A binder for this site on the target, a metal-binding protein, must reconcile two kinds of chemistry: helices that mix hydrophobic and charged side chains, and an adjoining glycine-rich loop with exposed polar backbone. The mutants below are ranked variants of an 86-residue helical minibinder, each built on and compared with the template, the best design up to that point. All structures and outcomes are model predictions, and none comes from experiment.

Target sequence: MKKILIVSCNNIRDNHCIGCLKCFKALSRREGEFARYKDEEVEVVGWTTCGGCPGMVIPRVMLVQELAKHYENDYDVIHLGTCMVKATTVSKCQLDLEFIKDKLQTLFGKEVVIGTHTY

Starting binder sequence: GPYEKLQKRQVKVLRKFAKRQKKYLRRLIKKAKKKGKKMLVKHLKVFIDEIDQHLKNAKNFSVQELKKLMRKMKAAAKNSLKMLNQ

Here is the predicted structure of the unmutated complex.
């Protein structure tokens, strides 16, 4: 059983994805970065965003971590959504996803994966 | 142009604000160390690092984005104080 947290781009979720249907489809079919879970059960513990442009992601995830511990349902892996990759590569988002990945891994000792669904 | 002058001025405001916020966060780090709150210490150091990341990109933000960033830093700092006092 893998327990995951998903972090999305707030702007893309509000204006384009709306309900994150591509992420749920990819998770159900074990596609994209969720292919790593082909032989495992997966639980989505939580689903948050960068908090809006510009994002202060680190303190936001710290609050999520505190709540996960409070509810006794901690997660193992953090996925930074493919929408965040698109926002930082083909749009105006100034986040440094490799920096965020490195800091979240060292801060919480958890695996961080950049990506969810395919492009 | 006039928008570039306003943006440059707002970048200076952000840099001064961020300097004050980091000083405050360093004070919270000292208090968190005295209380033995190791995770909060690590969080506060990484929070400062993320502030510095945004400062590297400050010239790429609009006036409104710079103002939003300052509000987020302030709100996050207030939440850090709450964690210290828990």
């Amino acid at each position: 059983m893998k327990k995951i947290l998903i972090v999305s781009c707030n702007n893309i979720r509000d204006n384009h994805c709306i309900g994150c249907l591509k992420c749920f489809k990819a998770l159900s079919r074990r596609e994209g970065e969720f292919a790593r879970y082909k032989d495992e059960e997966v639980e989505v513990v939580g689903w948050t965003t960068c908090g809006g442009c510009p994002g202060m992601v680190i303190p936001r995830v710290m609050l999520v971590q505190e709540l996960a511990k409070h509810y006794e349902n901690d997660y193992d892996v953090i996925h930074l959504g493919t929408c965040m990759v698109k926002a930082t590569t083909v749009s105006k988002c100034q986040l440094d996803l490799e920096f965020i990945k490195d800091k979240l891994q060292t801060l919480f000792g958890k695996e961080v994966v950049i990506g969810t669904h395919t492009y | 142009g006039p928008y570039e002058k306003l943006q440059k001025r707002q970048v200076k405001v952000l840099r001064k604000f961020a300097k004050r916020q980091k000083k405050y966060l360093r004070r919270l780090i000292k208090k968190a160390k005295k209380k033995g709150k190791k995770m909060l210490v690590k969080h506060l150091k990484v929070f400062i690092d993320e502030i510095d990341q945004h400062l590297k990109n400050a010239k790429n933000f609009s006036v409104q984005e710079l103002k939003k960033l300052m509000r987020k830093m302030k709100a996050a700092a207030k939440n850090s104080l709450k964690m210290l006092n828990q």

## Mutant 1: Phe61Trp

Phe61Trp enlarges a binder loop residue that rests against target Pro54 and Gln94. As far as binding goes, the replacement is predicted to be detrimental. Tryptophan keeps both partners and hydrogen-bonds to Gln94, but binder Asn60 loses its own bond to that residue and binder Glu65 leaves Pro54. The larger ring may crowd its neighbours.

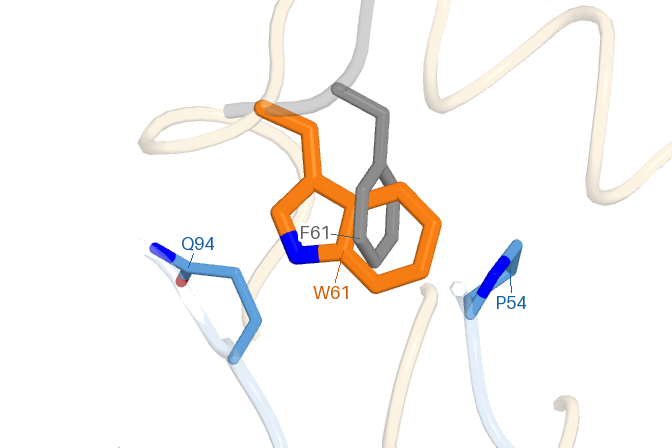
Phe61Trp beside target Pro54 and Gln94, with the old side chain gray, the new one orange and target residues blue. Dashes in these pictures mark polar contacts in a single prediction; the text follows the consensus of the predictions, so the two can differ.

## Mutant 2: Glu65Ile

Glu65Ile removes a charge from helix 3, where the glutamate lies against target Pro54. Introduced into the template, it produces a loss in predicted binding. Isoleucine touches target Cys53 as well as Pro54, so the contacts do not explain the loss.

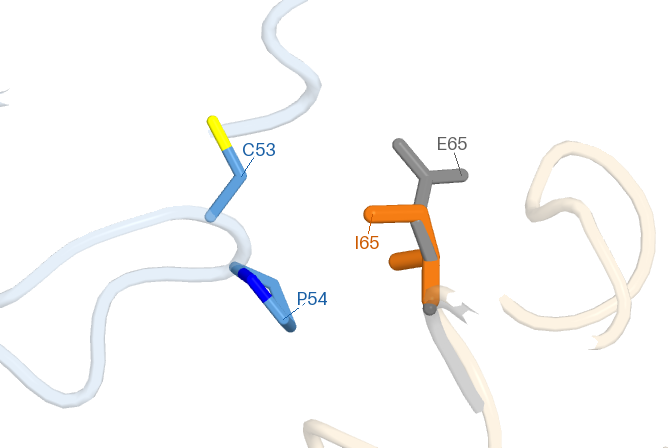
Glu65Ile beside target Cys53 and Pro54.

## Mutant 3: Asp49Pro and Lys68Gly

Asp49Pro replaces a residue that contacts target Phe99 and forms a salt bridge with Lys103, while Lys68Gly removes one that grazes target Cys53 and Pro54. Judged against the template, the pair confers diminished predicted binding. Proline only brushes the aspartate's partners, and glycine makes no lasting contact. The missing salt bridge may matter, although both new residues also tend to destabilize helices.

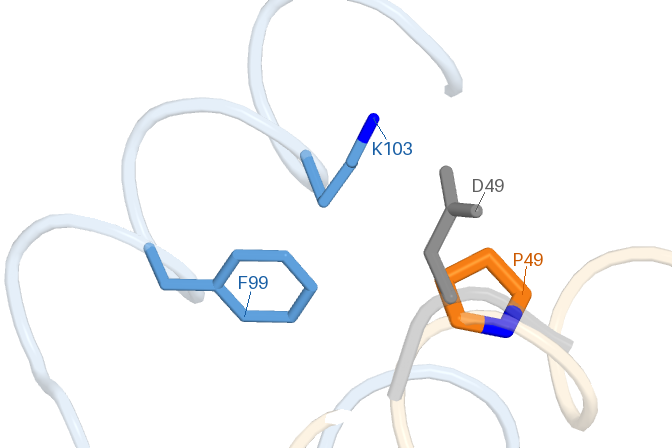
Asp49Pro beside target Phe99 and Lys103.

## Mutant 4: His43Lys and Asn57His

His43Lys replaces a ring lying on target Ile58, Pro59 and Met62, and Asn57His alters a marginal contact with target Gln94. Together they are predicted to make a poorer binder. Lysine keeps Met62, reaches target Leu107 and Phe108, and forms a salt bridge with Glu66, while the new histidine settles against Gln94. These gains may not repay the departure from Ile58 and Pro59.

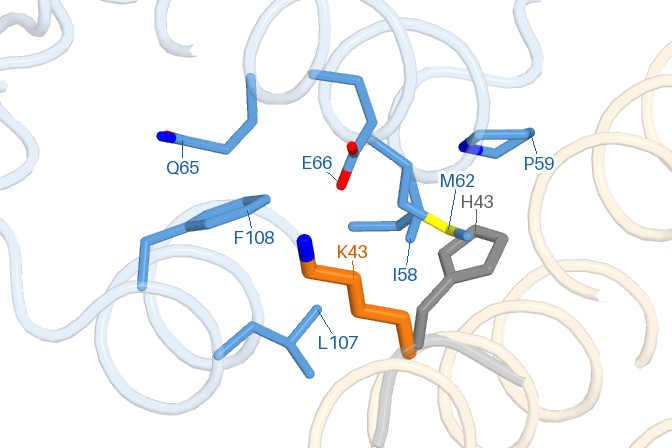
His43Lys among target Ile58, Pro59, Met62, Glu66, Leu107 and Phe108.

## Mutant 5: Asp49Phe and His54Leu

Asp49Phe removes the charged partner of target Lys103, and His54Leu removes a side chain hydrogen-bonded to the backbone of target Gly55. For modelled binding, the combination is detrimental. The binder shifts, with phenylalanine only skimming target Leu63 and leucine skimming Met56 and Pro59, and binder Lys72 loses its bonds to target Gly52 and Pro54. The original polar contacts plausibly help to hold the binder in register.

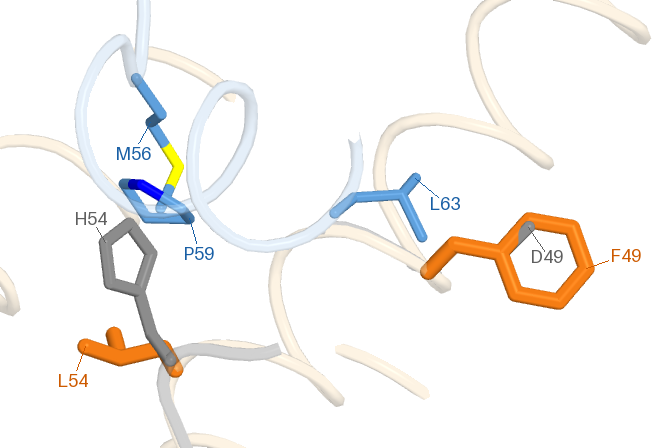
His54Leu and Asp49Phe near target Met56, Pro59 and Leu63, with the old binder superimposed on the new pose.

## Mutant 6: Phe47Leu and Asn60His

Phe47Leu shrinks a side chain covering target Met56 and Pro59, and Asn60His replaces a hydrogen-bonding partner of target Gln94. In the template they produce no net change in predicted binding, and neither is kept. Leucine retains only Pro59, and histidine touches Gln94 without the bond. Closer contact between binder Asn57 and Gln94 may compensate.

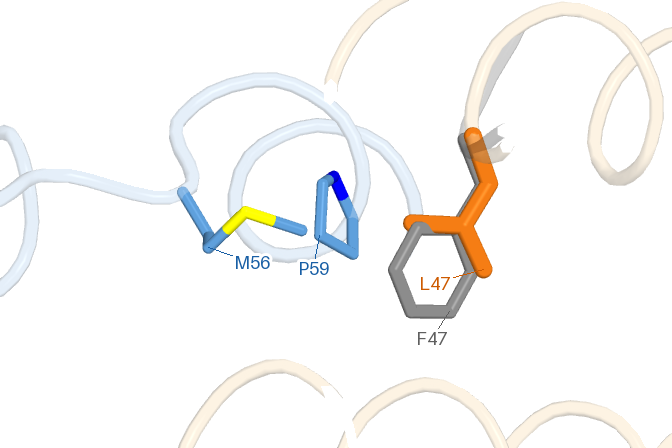
Phe47Leu beside target Met56 and Pro59.

## Mutant 7: His54Gly and Phe61His

His54Gly deletes the side chain bonded to target Gly55, while Phe61His changes the ring against target Pro54 and Gln94. Relative to the template, they confer greatly diminished predicted binding. The new histidine keeps the ring's partners, whereas glycine has no stable contact. A lost hydrogen bond and a more flexible helix 2 are likely causes, though the two replacements cannot be separated.

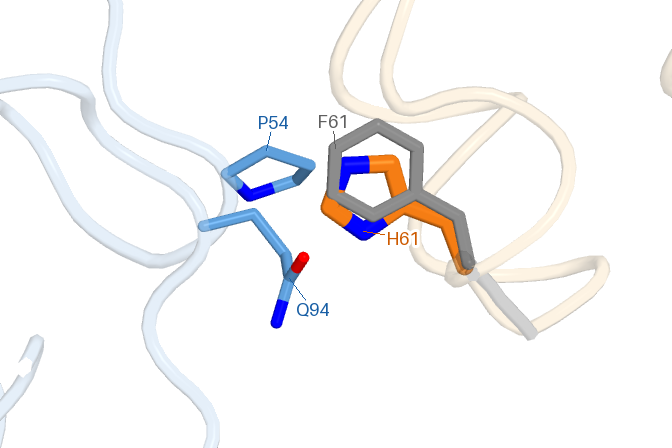
Phe61His beside target Pro54 and Gln94.

## Mutant 8: His43Tyr

His43Tyr exchanges the ring on target Ile58, Pro59 and Met62 for a larger one. It is predicted to make a far better binder, which becomes the template. Tyrosine preserves all these contacts and extends to target Leu107. It probably succeeds by spanning hydrophobic residues on both target helices, whereas lysine reached Leu107 but abandoned Ile58 and Pro59.

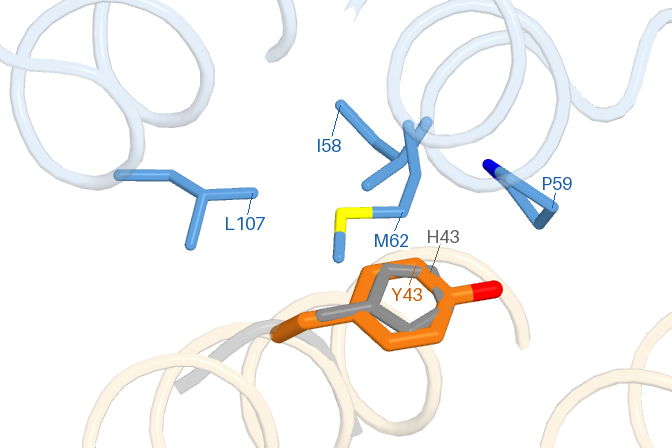
His43Tyr among target Ile58, Pro59, Met62 and Leu107.

## Mutant 9: Phe61Met and Lys72Trp

Phe61Met removes the ring beside target Pro54 and Gln94. Lys72Trp replaces a residue that lies on target Met56 and hydrogen-bonds to the backbone of Gly51, Gly52 and Pro54. The predicted effect on binding is detrimental. Tryptophan contacts Gly51 and Met56 without those bonds, methionine keeps only Pro54, and binder Asn60 also leaves Gln94. A looser hold on both target loops may be responsible.

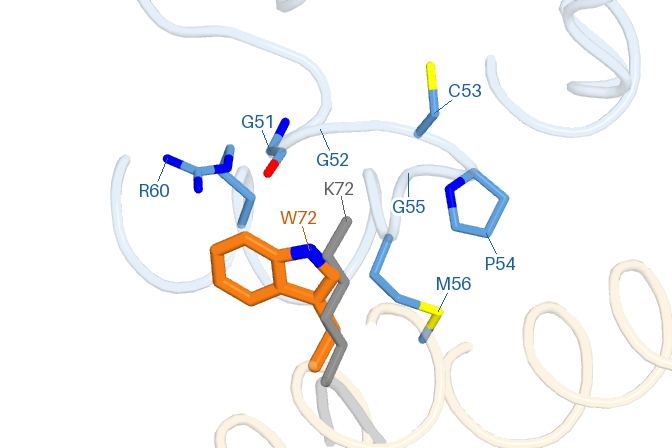
Lys72Trp beside the target loop from Gly51 to Met56.

## Mutant 10: Phe61Tyr and Lys72Asp

Phe61Tyr adds a hydroxyl to the ring on target Pro54 and Gln94, and Lys72Asp reverses the charge of the same backbone-bonded lysine. Introduced into the template, they produce a gain in predicted binding, and both are carried forward. Tyrosine keeps the ring's contacts, aspartate touches only target Met56, and binder Lys68 now bonds to the backbone of target Gly51. One lysine may thus partly stand in for the other, but neither replacement can be credited alone.

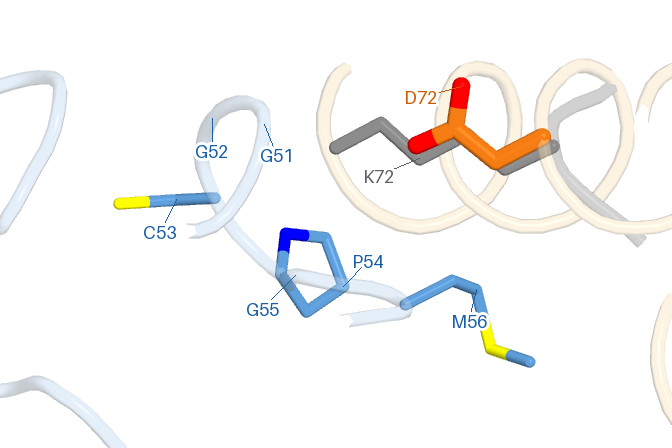
Lys72Asp beside the target loop from Gly51 to Met56.

## Mutant 11: Val46Ala and Met73Ile

Val46Ala trims a residue touching target Ile58 and Lys103, and Met73Ile replaces one that scarcely reaches target Met56. Judged against the template, they confer improved predicted binding, and both are retained. Alanine keeps only Ile58, while isoleucine sits against Met56. The gain could reflect better coverage of Met56, alanine's preference for helices, or both.

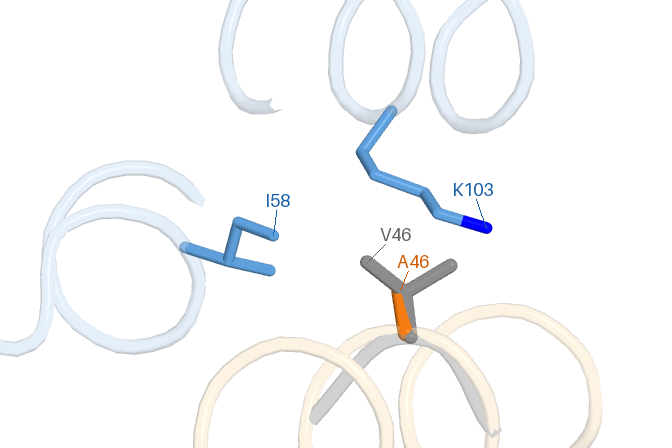
Val46Ala beside target Ile58 and Lys103.

## Mutant 12: Glu50Tyr and Asn60Ser

Glu50Tyr replaces a glutamate that contacts target Met56, Ile58 and Phe99 and hydrogen-bonds to the backbone of Val57 and Ile58. Asn60Ser shortens a partner of target Gln94. The result is predicted to be a poorer binder. Tyrosine bonds to the backbone of target Gly55 and Val57, while serine touches Gln94 without a bond. Binder Ala46, Asp49 and Leu69 all lose contacts, suggesting that the ring is hard to accommodate.

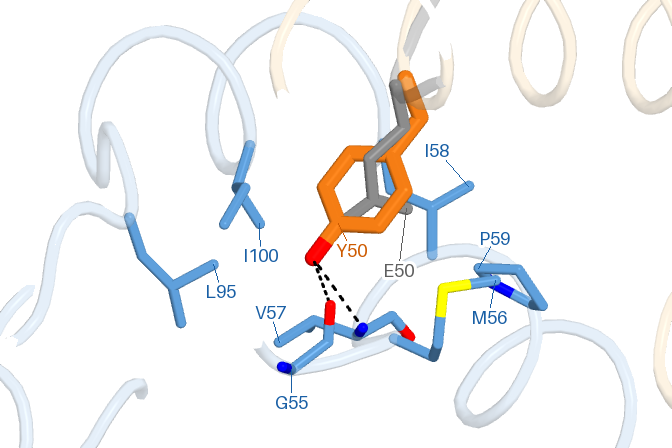
Glu50Tyr beside target Gly55 to Pro59, Leu95 and Ile100.

## Mutant 13: Met39Leu and Asn57Leu

Met39Leu alters a contact with target Leu107, and Asn57Leu removes an amide that now bonds to the backbone of target Gln94. As far as predicted binding goes, the pair is neutral and is not kept. Binder Leu39 adds target Met62 and Phe108, while binder Leu57 touches Gln94 without the bond. The gain and loss may cancel.

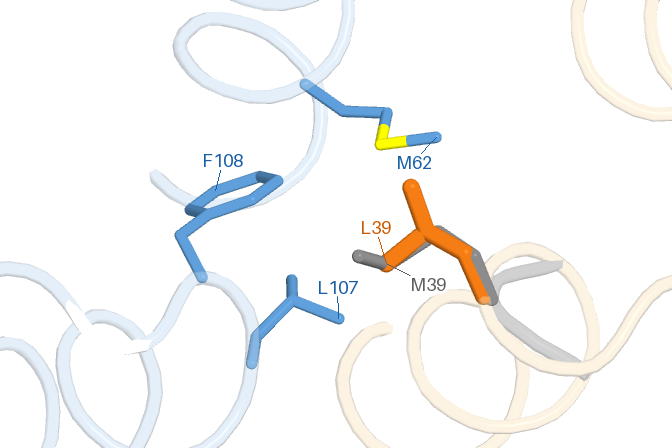
Met39Leu beside target Met62, Leu107 and Phe108.

## Mutant 14: Asn79Arg

Asn79Arg lengthens a helix 3 residue in glancing contact with target Leu63. It produces no net change in computed binding, so the template stands. Arginine lies more fully against Leu63, but this peripheral contact appears to be worth little.

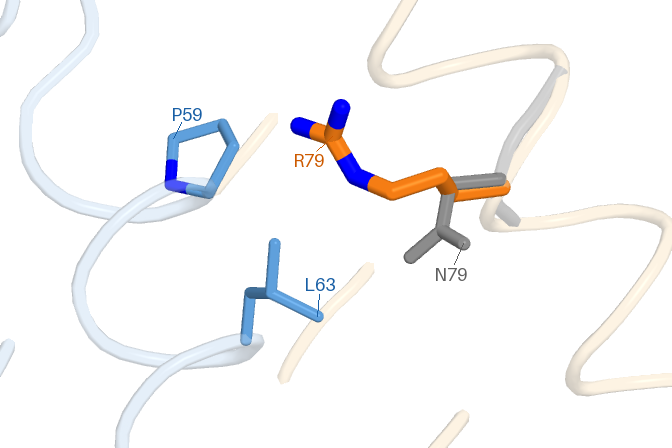
Asn79Arg near target Pro59 and Leu63.

## Mutant 15: Met39Asp and Asp49Pro

Met39Asp replaces a residue on target Leu107, and Asp49Pro replaces the partner of target Phe99 and Lys103. Compared with the template, they confer diminished predicted binding. The new aspartate hardly reaches Leu107, and proline keeps Phe99 but forms no salt bridge. Charge beside a hydrophobic patch, the lost ion pair and helix strain could each contribute.

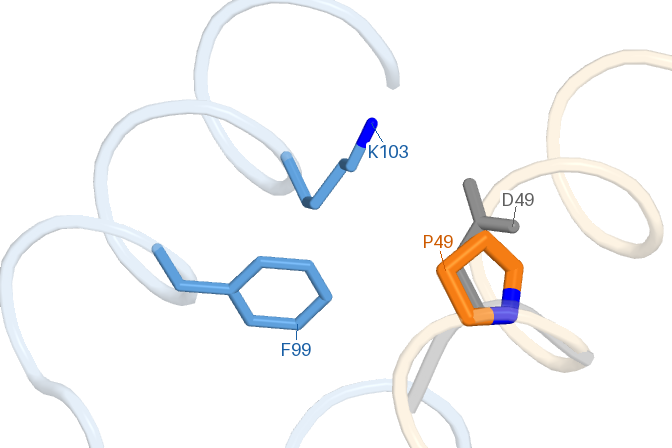
Asp49Pro beside target Phe99 and Lys103.

## Mutant 16: Tyr43Met and Gln53Val

Tyr43Met removes the ring spanning target Ile58, Pro59, Met62 and Leu107, and Gln53Val alters a contact with target Phe99. They are predicted to leave a much poorer binder. Valine still meets Phe99, but methionine contacts only target Met62 and Phe108. As with lysine here, losing Ile58 and Pro59 is a likely cause, although valine may add a cost of its own.

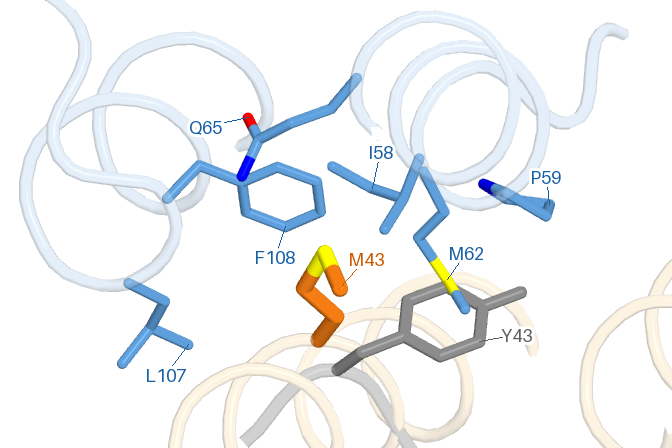
Tyr43Met among target Ile58, Pro59, Met62, Leu107 and Phe108.

## Mutant 17: Tyr61Met and Glu65Trp

Tyr61Met removes the ring on target Pro54 and Gln94, while Glu65Trp enlarges a residue on target Cys53 and Pro54. For modelled binding the pair is neutral, and the template is unchanged. Methionine loses Gln94, but tryptophan adds target Lys92 and Gln94 to the glutamate's contacts, so one ring may substitute for the other.

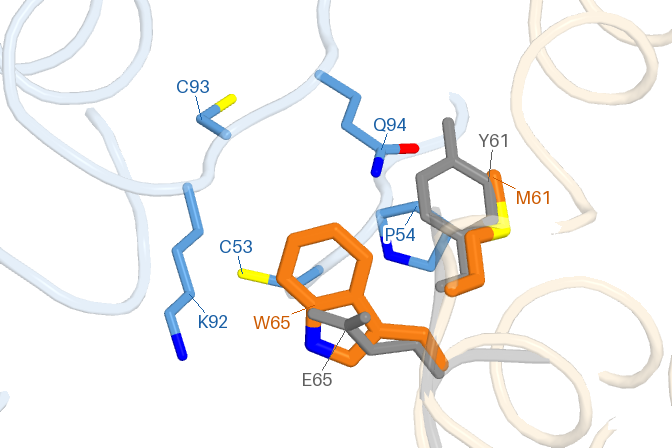
Glu65Trp and Tyr61Met beside target Cys53, Pro54, Lys92 and Gln94.

## Mutant 18: Ala46Phe and Glu50Tyr

Ala46Phe enlarges the residue on target Ile58, and Glu50Tyr removes the carboxylate bonded to the backbone of target Val57 and Ile58. Introduced into the template, they produce a large loss in predicted binding. Phenylalanine lies instead on target Lys103, Thr106 and Leu107, and tyrosine again bonds to Gly55 and Val57. Binder Asp49 loses both target Phe99 and its salt bridge, suggesting that two rings a helical turn apart overcrowd this face.

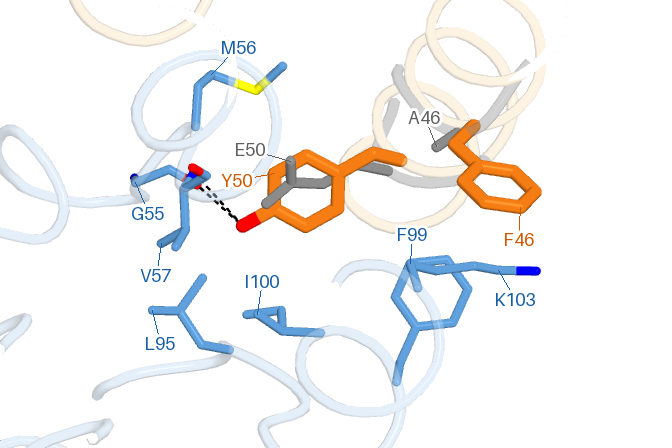
Glu50Tyr and Ala46Phe near target Gly55, Met56, Val57, Phe99 and Lys103.

## Mutant 19: Met39Ile and Glu50Leu

Met39Ile branches the side chain on target Leu107, and Glu50Leu replaces the glutamate bonded to target Val57 and Ile58. Judged against the template, they confer diminished predicted binding. Isoleucine only grazes Leu107, while leucine keeps target Met56, Ile58 and Phe99 but cannot make the hydrogen bonds. Covering backbone amides without offering them a partner is probably costly.

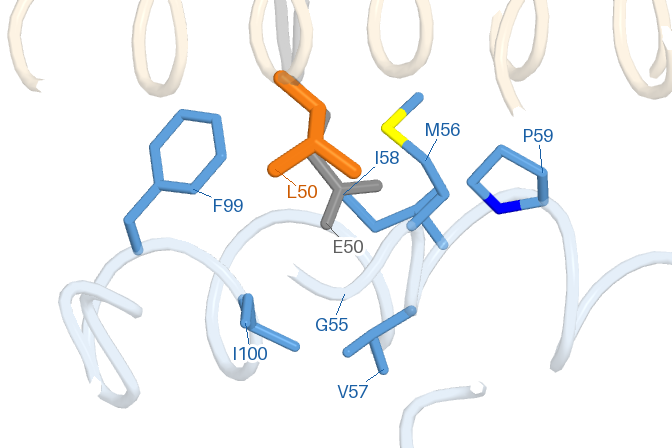
Glu50Leu beside target Gly55 to Pro59, Phe99 and Ile100.

## The preferred design and what the site favors

The best design overall is mutant 11, which carries His43Tyr, Val46Ala, Phe61Tyr, Lys72Asp and Met73Ile. It is predicted to bind far better than the starting design, and its interface is modelled with confidence.

Final binder sequence: GPYEKLQKRQVKVLRKFAKRQKKYLRRLIKKAKKKGKKMLVKYLKAFIDEIDQHLKNAKNYSVQELKKLMRDIKAAAKNSLKMLNQ

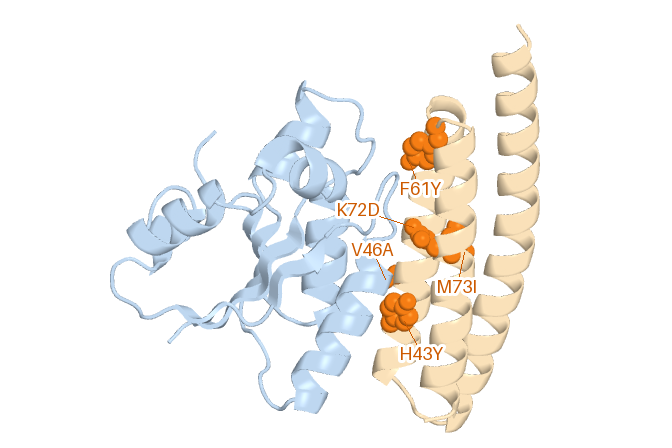
The final complex, with the target pale blue, the binder pale orange and side chains that differ from the start as orange spheres.

The predictions favor an interface centred on binder helix 2. The clearest preference is for tyrosine at position 43, bridging target Ile58, Pro59, Met62 and Leu107. Paired replacements also support keeping three polar binder residues: Asp49 for target Lys103, Glu50 for the backbone of target Val57 and Ile58, and His54 for that of target Gly55.

Around this core, the predictions favor a small Ala46 together with a hydrophobic Ile73 on target Met56, and an aromatic Tyr61 on target Pro54 and Gln94 together with Asp72, each supported only as a pair. They disfavor tryptophan at binder position 61 and isoleucine at 65, as well as designs with proline or glycine in the contacting helices, bulky rings at 46 and 50, or nonpolar residues in place of the polar anchors. Added contact alone is a poor guide, and the favored designs cover the hydrophobic surface while keeping those anchors paired.